Antibody variants against an IS110-like transposase domain

Our target is a bacterial transposase IS110-like N-terminal domain-containing protein: MTTYAGIDLHSNNIFLGIIDSENKRLFSQRLANKLNVIKEALRPFKQALSGIAVESTFNWYWLVDGLQDAGYKMHLANPSAIKQYEGIKHRDDRSDAFWLTQMLMLGILPEG

Our starting binder is an antibody Fv, with heavy-chain and light-chain variable domains: VH: QITLKESGPTLVKPTQTLTLTCSFSGFSVSEKGVIVGWIRQPPGKALEWLALIASNDKKIHTTSLKTRLTISKDTSKNQVVLTMTNMDPVDTATYYCARHEMWTKTSYSAIGIWGQGTTVTVSS VL: ELVLTQPPSVSAAPGQKVTISCSGSSSDFDYLYVSWYQQLPGTAPKLLIYDDNKRPSGIPDRFSGSKSGTSATLGITGLQTGDEADYYCGTLDDSTFHWVFGGGTELTVL

A model of the two together, with the target as the first chain:
């Protein structure tokens, strides 16, 4: 079954969420912001993974480039589109990661 | 200019499968970001959301009815189709199709445009 | 499972003001946007307010919305007999992507 991942990126860690195409949560974990740790967490899902959405509050180039080199399809939320959602109410890191997965799954994630 | 219209049977028997069609004017179900869903309302009762389908063919169903509901689209006819299996008298309701707005340029969430509804009675 | 609670009925005289409340069952509602729907007798619901406080084109400014914490409010001023309807609040639960509606409020204009 096709799966979708979302990463809420911070300066010293990330939150990774993974759902299937029926919105079932398959993975939910905070990880160290190290490429090898993130790649190992993603490895069981790689065959079915349609894409990974990233929301960044920190320098994201190392993560996006690293996962693209590993063969993942990356989707970066547009910083201008985040400002467009200025009234979006803050939640927690787990909810933010799953929000990205759901927007990606439905084809409505604002990208830039 | 945007309108939606439900069509289908007005009477079904218990255990039968209900199939409802939503037809559109003023937009295409294939347009990026378009989301269409179904809501029902039993007589004298509240609105109950059922399911939605996005233009990329992804679907979300209410948990209690997930095993009974199928939602699909026919892009050649510009239609969305809802199927509900194993109908029971408690499923008697007016069924609405509606355009859902979810993180569009102008709104974070709304059910913006509703069809007129079609009343379905489930009776032996 | 998010539940939205509305009073079953409210009433006021023509020309008066009325408010209709919508309360969420959990603090998750703080993060969600509320929409309001008017259902005139025998008709389909119509979008009245979206994103807590915005009016679609064609909705007069005597209809207003607000939201604070776990509570949302629809306000109607200058009541008219044509405002007699059922009013529903609704929201998208973004943890499930399910739409949730309140139980509805019957407005009577005396």
């Amino acid at each position: 079954m096709t799966t979708y991942a979302g990463i809420d990126l911070h300066s010293n860690n990330i939150f990774l969420g993974i759902i299937d195409s029926e919105n079932k949560r398959l993975f939910s974990q905070r990880l160290a912001n190290k490429l090898n740790v993130i790649k190992e967490a993603l490895r069981p899902f790689k065959q079915a993974l349609s894409g990974i959405a990233v929301e960044s509050t920190f320098n994201w180039y190392w993560l996006v480039d690293g996962l693209q080199d590993a063969g993942y399809k990356m989707h970066l939320a547009n910083p201008s589109a985040i400002k467009q959602y200025e009234g979006i109410k803050h939640r927690d890191d787990r909810s933010d990661a799953f929000w990205l997965t759901q927007m990606l799954m439905l084809g409505i994630l604002p990208e830039g | 200019q945007i309108t939606l219209k439900e069509s289908g049977p007005t009477l079904v028997k218990p255990t039968q499968t209900l199939t409802l069609t939503c037809s559109f004017s003023g937009f295409s179900v294939s347009e990026k970001g378009v989301i269409v869903g179904w809501i029902r309302q039993p007589p004298g009762k509240a609105l109950e959301w059922l399911a939605l389908i996005a233009s990329n063919d992804k679907k979300i169903h209410t948990t209690s009815l997930k095993t009974r509901l199928t939602i699909s689209k026919d892009t050649s006819k510009n239609q969305v189709v809802l199927t509900m299996t194993n109908m029971d008298p408690v499923d008697t309701a007016t069924y609405y199709c509606a355009r859902h707005e979810m993180w569009t340029k102008t709104s974070y969430s709304a059910i913006g445009i509703w069809g007129q509804g079609t009343t379905v009675t489930v009776s032996s | 499972e998010l539940v939205l609670t509305q009073p079953p009925s409210v009433s006021a005289a023509p020309g008066q003001k009325v408010t209709i409340s919508c309360s969420g069952s959990s603090s998750d509602f703080d993060y969600l946007y509320v929409s309001w729907y008017q259902q005139l007798p025998g008709t389909a619901p119509k979008l009245l307010i979206y994103d807590d406080n915005k009016r679609p084109s064609g909705i007069p400014d005597r209809f207003s919305g607000s939201k604070s914490g776990t509570s949302a409010t629809l306000g109607i001023t200058g009541l008219q007999t044509g405002d007699e309807a059922d009013y529903y609040c609704g929201t998208l639960d973004d943890s499930t992507f399910h739409w949730v509606f309140g139980g509805g409020t019957e407005l009577t204009v005396l």

Numbering runs sequentially along each chain. Every structure and change in binding here is computed, not measured.

Let's look at the site. A target helix presents W99, Q102, M103, M105 and L106, with I108 just beyond it. The heavy-chain CDRs and light-chain F97 gather around this largely hydrophobic surface. A basic target loop carrying K89, H90 and R91 faces the light chain, while another stretch of the target, S21 to R25, lies by CDR-H2 and CDR-L3. We compare each variant with the incumbent, the best design so far, beginning with the starting Fv.

1. Think of heavy-chain Y108F with light-chain Y31D as a large predicted downgrade to binding. In the incumbent, heavy-chain Y108 rests against target Y85 and I88, and light-chain Y31 lies along target K89, H90 and R91. The variant cannot be placed reliably on the target. Losing a whole ring seems more disruptive than losing a hydroxyl, but we cannot separate the two. The starting design stays.

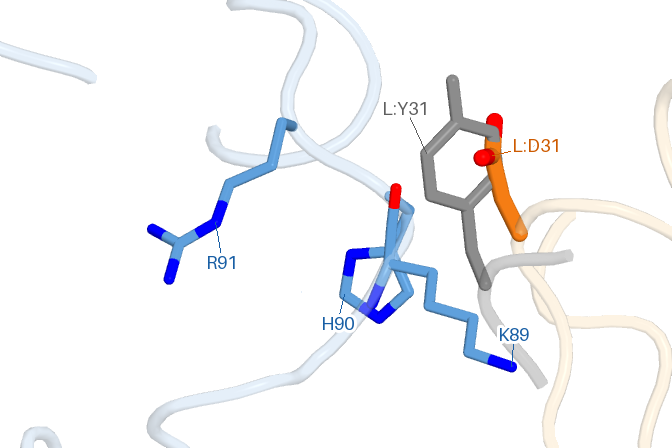
Light-chain Y31D, with the old side chain in gray, the new one in orange, and target K89, H90 and R91 in blue. In every panel, a dashed line is a polar contact in that particular model; the text counts only contacts that most of the models share.

2. With heavy-chain L52M and T104I plus light-chain Y31V, the binder is expected to bind far less tightly. The original heavy-chain residues only graze target L106 and Y85, respectively, so suspicion falls on the light-chain tyrosine, whose broad face valine cannot reproduce. Without a trustworthy pose, that remains an inference. We keep the incumbent.

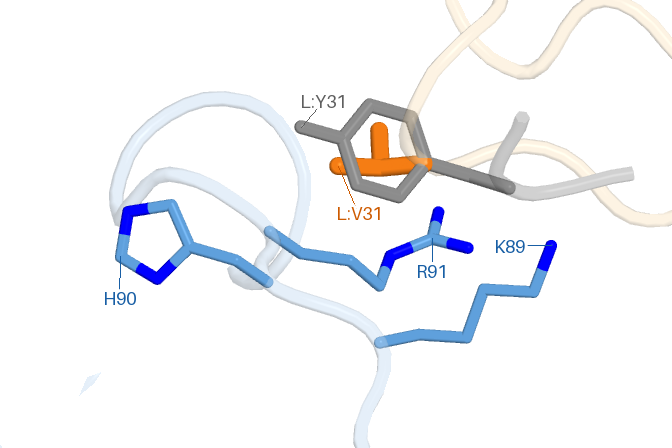
Light-chain Y31V beside target K89, H90 and R91.

3. This variant combines heavy-chain L52W and Y108F with light-chain Y31R, and the predicted verdict is strongly destabilizing for binding. Again, no dependable complex emerges. Arginine could be repelled by target K89 and R91, and tryptophan could crowd target L106, though neither effect is isolated. Nothing carries forward.

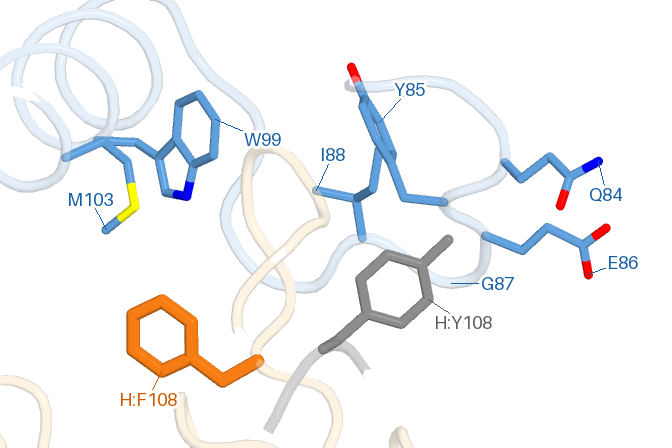
Heavy-chain Y108F among target residues including Y85, I88, W99 and M103.

4. Introducing light-chain D28E and L32D lowers the predicted affinity. In the incumbent's CDR-L1, D28 forms a salt bridge with target R91, and the L32 backbone hydrogen-bonds to target K89. More acid beside a basic loop sounds attractive, but salt bridges need geometry as well as charge. The variant's placement is too uncertain to reveal the cause, and the incumbent stands.

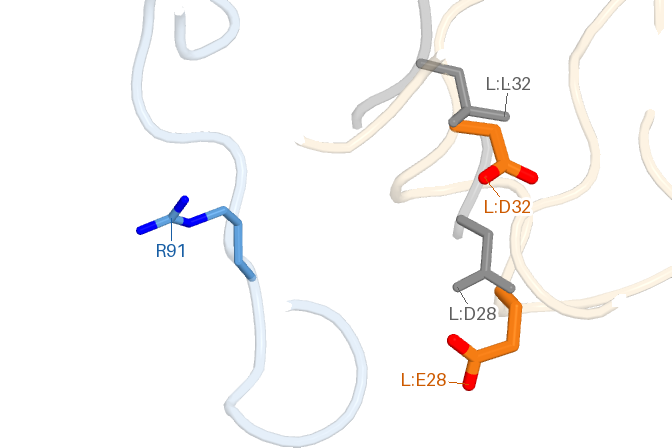
Light-chain D28E and L32D beside target R91.

5. Think of heavy-chain M102F with W103Y as a large predicted upgrade to binding. In CDR-H3, M102 only brushes target L106 and I108, whereas phenylalanine settles against I108. Next door, tyrosine gives up the tryptophan's contacts with target W99 and M103. Meanwhile, light-chain L92 and D94 reach target W99, and heavy-chain I60 reaches target N23. The benefit may come from this wider repacking, so neither substitution gets sole credit. This variant becomes the incumbent.

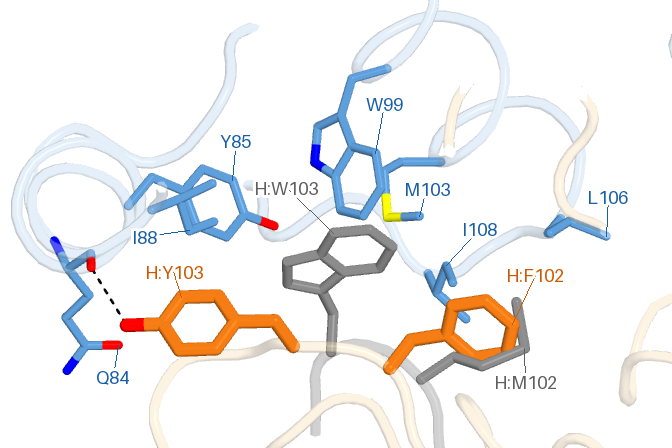
Heavy-chain M102F and W103Y near target W99, M103, L106 and I108.

6. With heavy-chain G33F and light-chain T96L, the binder is expected to bind about as tightly. The new CDR-H1 ring leans on target I108, which glycine scarcely reaches. Light-chain position 96 keeps its hydrogen bond to target N23, made through the backbone. Elsewhere, a hydrogen bond to target Q102 appears while some packing on M105 and W99 goes. Gains and losses may cancel, and we adopt neither substitution.

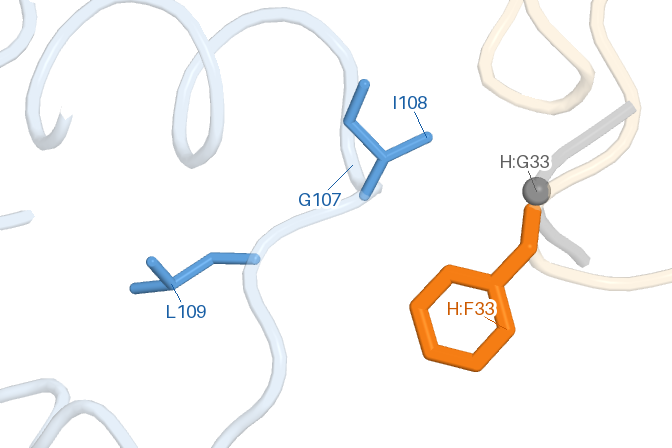
Heavy-chain G33F beside target G107, I108 and L109.

7. For heavy-chain K58N with T104G, the computed verdict is stabilizing for binding. In CDR-H2, asparagine preserves the lysine's hydrogen bond to target Y4 and its contacts with S21 and M105, and adds a hydrogen bond to the M105 backbone. Heavy-chain K59 now pairs backbone to backbone with target S21, and heavy-chain I35 and L52 close onto target L106. A short amide plausibly fits more snugly here. Heavy-chain position 104 has no lasting contact before or after, though glycine could help indirectly. Both substitutions enter the incumbent.

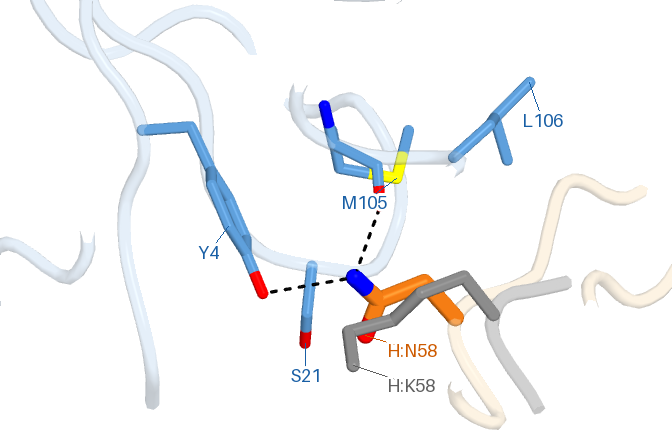
Heavy-chain K58N among target Y4, S21, M105 and L106.

8. Introducing heavy-chain I60R and light-chain D94N sharply lowers the predicted affinity. The isoleucine sits against target N23, M105 and L106, a mostly nonpolar spot that probably suits arginine poorly. The aspartate forms a salt bridge with target R91, which neutral asparagine cannot do. Either could explain why no convincing pose is found. The incumbent remains.

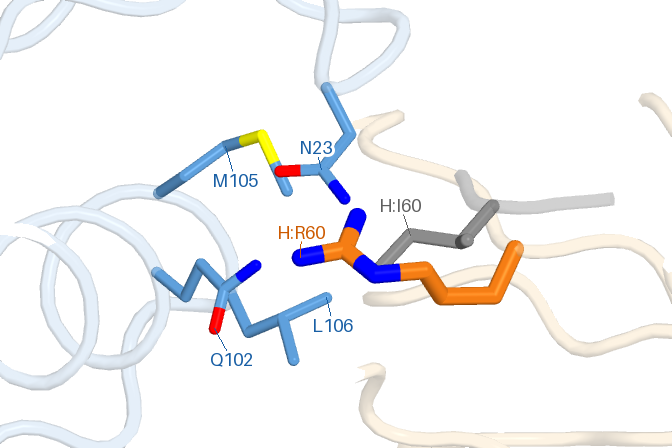
Heavy-chain I60R among target N23, Q102, M105 and L106.

9. Think of heavy-chain K32H with light-chain Y31D as a predicted downgrade to binding. Heavy-chain position 32 only skims target G107 either way. The binder shifts, and light-chain position 31 moves from target H90 and R91 to I88 and K89. Light-chain D28 also loses its salt bridge to target R91, suggesting that the tyrosine helps hold CDR-L1 in register. We keep the incumbent.

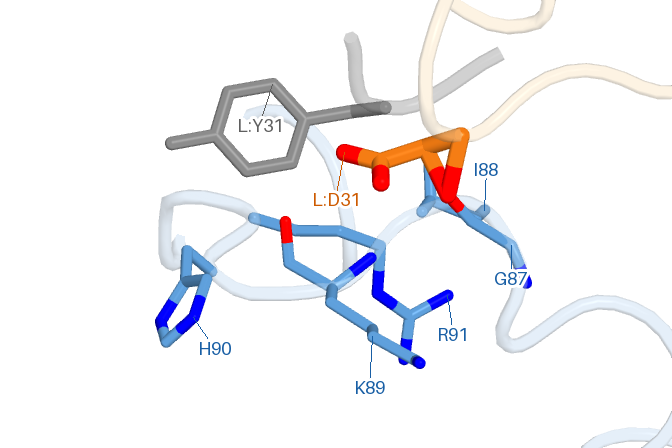
Light-chain Y31D along the target loop from G87 to R91.

10. With heavy-chain G33A and light-chain Y31V and L32D, the binder is expected to bind less tightly. Alanine hardly engages the target. Valine lies along target K89 to R91, with a backbone hydrogen bond to R91, and the new aspartate forms a salt bridge with that arginine. However, light-chain D28 loses its own bridge there, and light-chain Y33 loses a hydrogen bond to target G87. The new contacts may merely displace better ones, and the incumbent holds.

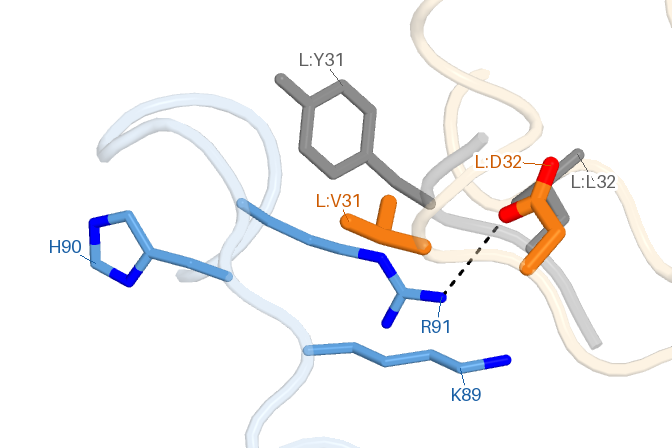
Light-chain Y31V and L32D beside target K89, H90 and R91.

11. Here the changes are heavy-chain F102M with light-chain Y33L and S95D, and the predicted verdict is stabilizing for binding. In CDR-L3, aspartate keeps the serine's backbone hydrogen bond to target R25 and adds a salt bridge to it, plus a backbone hydrogen bond to target Q102. The pose shifts. The restored methionine only brushes target I108, and leucine drops the tyrosine's contacts with target G87 and K89. That lysine also loses its salt bridge to light-chain D52, but escapes the like charge of light-chain K67. The new charge pair is a plausible source of the gain, though it is not tested alone. All three substitutions enter the incumbent.

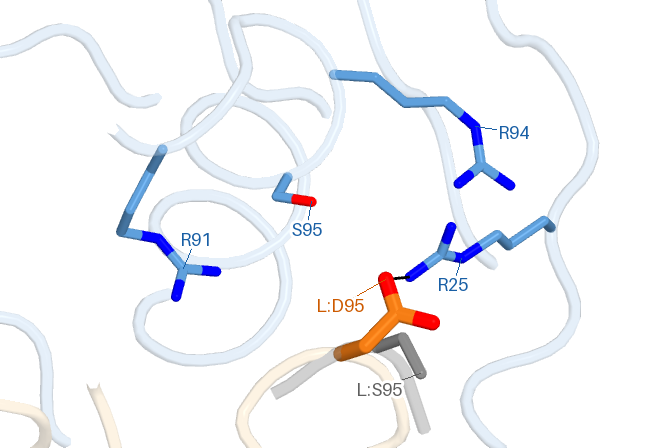
Light-chain S95D near target R25, R91, R94 and S95.

12. Introducing heavy-chain N58L and I60Y greatly lowers the predicted affinity. Leucine's side chain cannot replace the asparagine's hydrogen bonds to target Y4 and the M105 backbone, and tyrosine may be too bulky where isoleucine meets target N23, M105 and L106. With no reliable pose, we are reasoning from the old contacts. The incumbent stays.

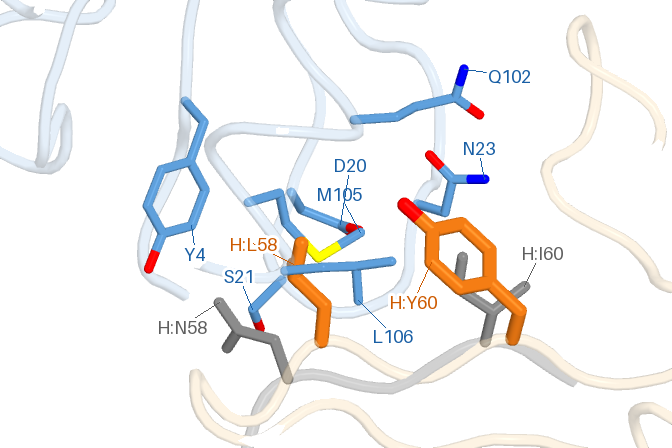
Heavy-chain N58L and I60Y, laid onto the incumbent's pose, near target Y4, S21, N23, M105 and L106.

13. Think of heavy-chain N58Y with light-chain F97T as a large predicted downgrade to binding. The phenylalanine spans target W99, Q102, M103 and L106, far more of the helix than threonine is likely to cover. Tyrosine, meanwhile, may overfill the asparagine's niche. The variant has no well-defined placement, so we cannot divide the blame, and we take neither substitution.

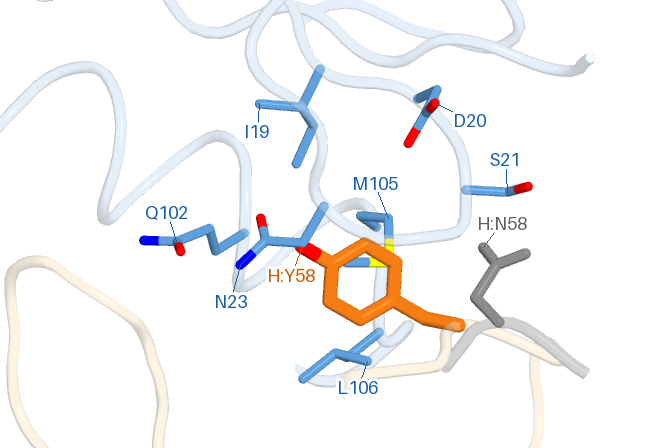
Heavy-chain N58Y, laid onto the incumbent's pose, near target D20, S21, N23 and M105.

14. With heavy-chain K59R and light-chain F97S, the binder is expected to bind far less tightly. Serine hydrogen-bonds to target Q102 but surrenders the ring's packing across the helix. Arginine loses the lysine's backbone pairing with target S21, and heavy-chain L52 and I60 both come away from target L106. A salt bridge gained between heavy-chain K66 and target E22 apparently cannot compensate. The incumbent stands.

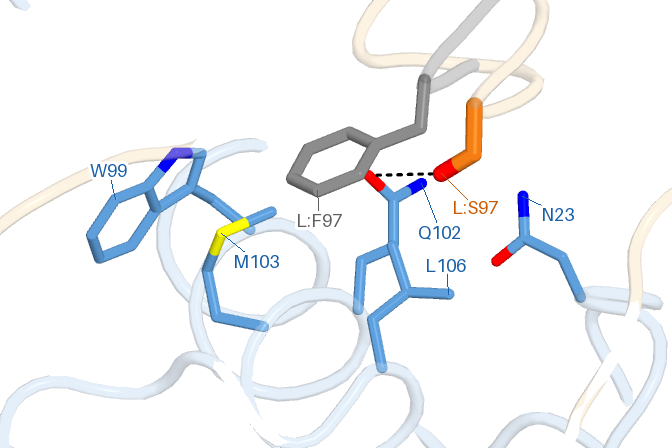
Light-chain F97S among target N23, W99, Q102, M103 and L106.

15. For heavy-chain N58V with light-chain T96M and F97L, the computed verdict is destabilizing for binding. In a shifted pose, valine still touches target M105 but lacks the asparagine's hydrogen bonds, and methionine loses the backbone hydrogen bond to target N23. Leucine meets target N23 and Q102 but misses W99, M103 and L106. Hydrophobicity alone seems a poor replacement for shape and hydrogen bonding. We retain the incumbent.

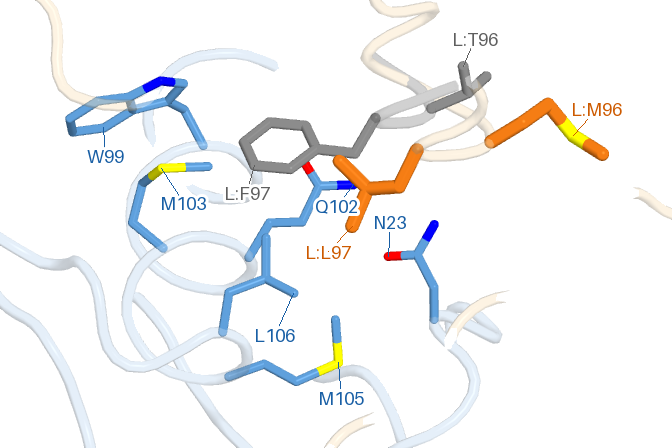
Light-chain T96M and F97L near target N23, W99, Q102, M103 and L106.

The best design overall is variant 11, predicted to bind far better than the start. It carries heavy-chain K58N, W103Y and T104G and light-chain Y33L and S95D, with heavy-chain position 102 back at methionine.

Here is its sequence: VH: QITLKESGPTLVKPTQTLTLTCSFSGFSVSEKGVIVGWIRQPPGKALEWLALIASNDNKIHTTSLKTRLTISKDTSKNQVVLTMTNMDPVDTATYYCARHEMYGKTSYSAIGIWGQGTTVTVSS VL: ELVLTQPPSVSAAPGQKVTISCSGSSSDFDYLLVSWYQQLPGTAPKLLIYDDNKRPSGIPDRFSGSKSGTSATLGITGLQTGDEADYYCGTLDDDTFHWVFGGGTELTVL

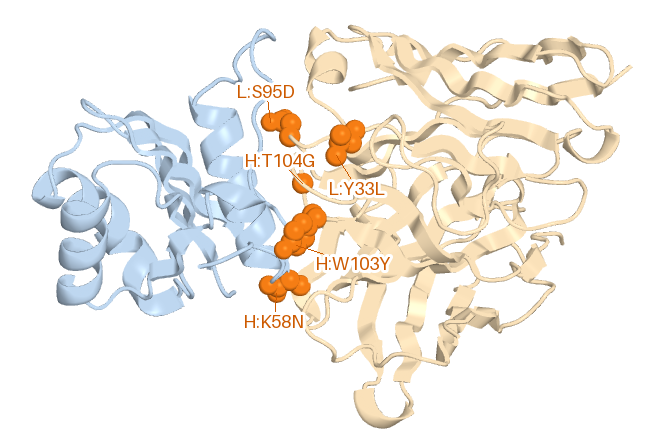
The final complex, with the target in pale blue, the binder in pale orange and side chains that differ from the start as orange spheres.

So what does this target want? The predictions favor hydrophobic cover for its helix: an aromatic ring at light-chain F97, and modest aliphatic side chains at heavy-chain L52, A54 and I60 around target L106. Beside these, they favor a compact amide at heavy-chain N58, bonding to target Y4 and the M105 backbone, with backbone hydrogen bonds from heavy-chain K59 to target S21 and light-chain T96 to target N23. Against the basic residues, they favor light-chain Y31 along target K89 to R91, and acids at light-chain D94 and D95 paired with target R91 and R25.

The predictions disfavor variants that replace light-chain Y31, shrink light-chain F97, neutralize light-chain D94, swap heavy-chain N58 for an aliphatic or aromatic residue, or bring bulk or charge to heavy-chain I60. Extra acid in CDR-L1 also accompanies weaker predicted binding, despite the basic loop opposite. Because the substitutions all come in groups, trust most the patterns that recur: keep the rings at light-chain positions 31 and 97, and the amide at heavy-chain position 58.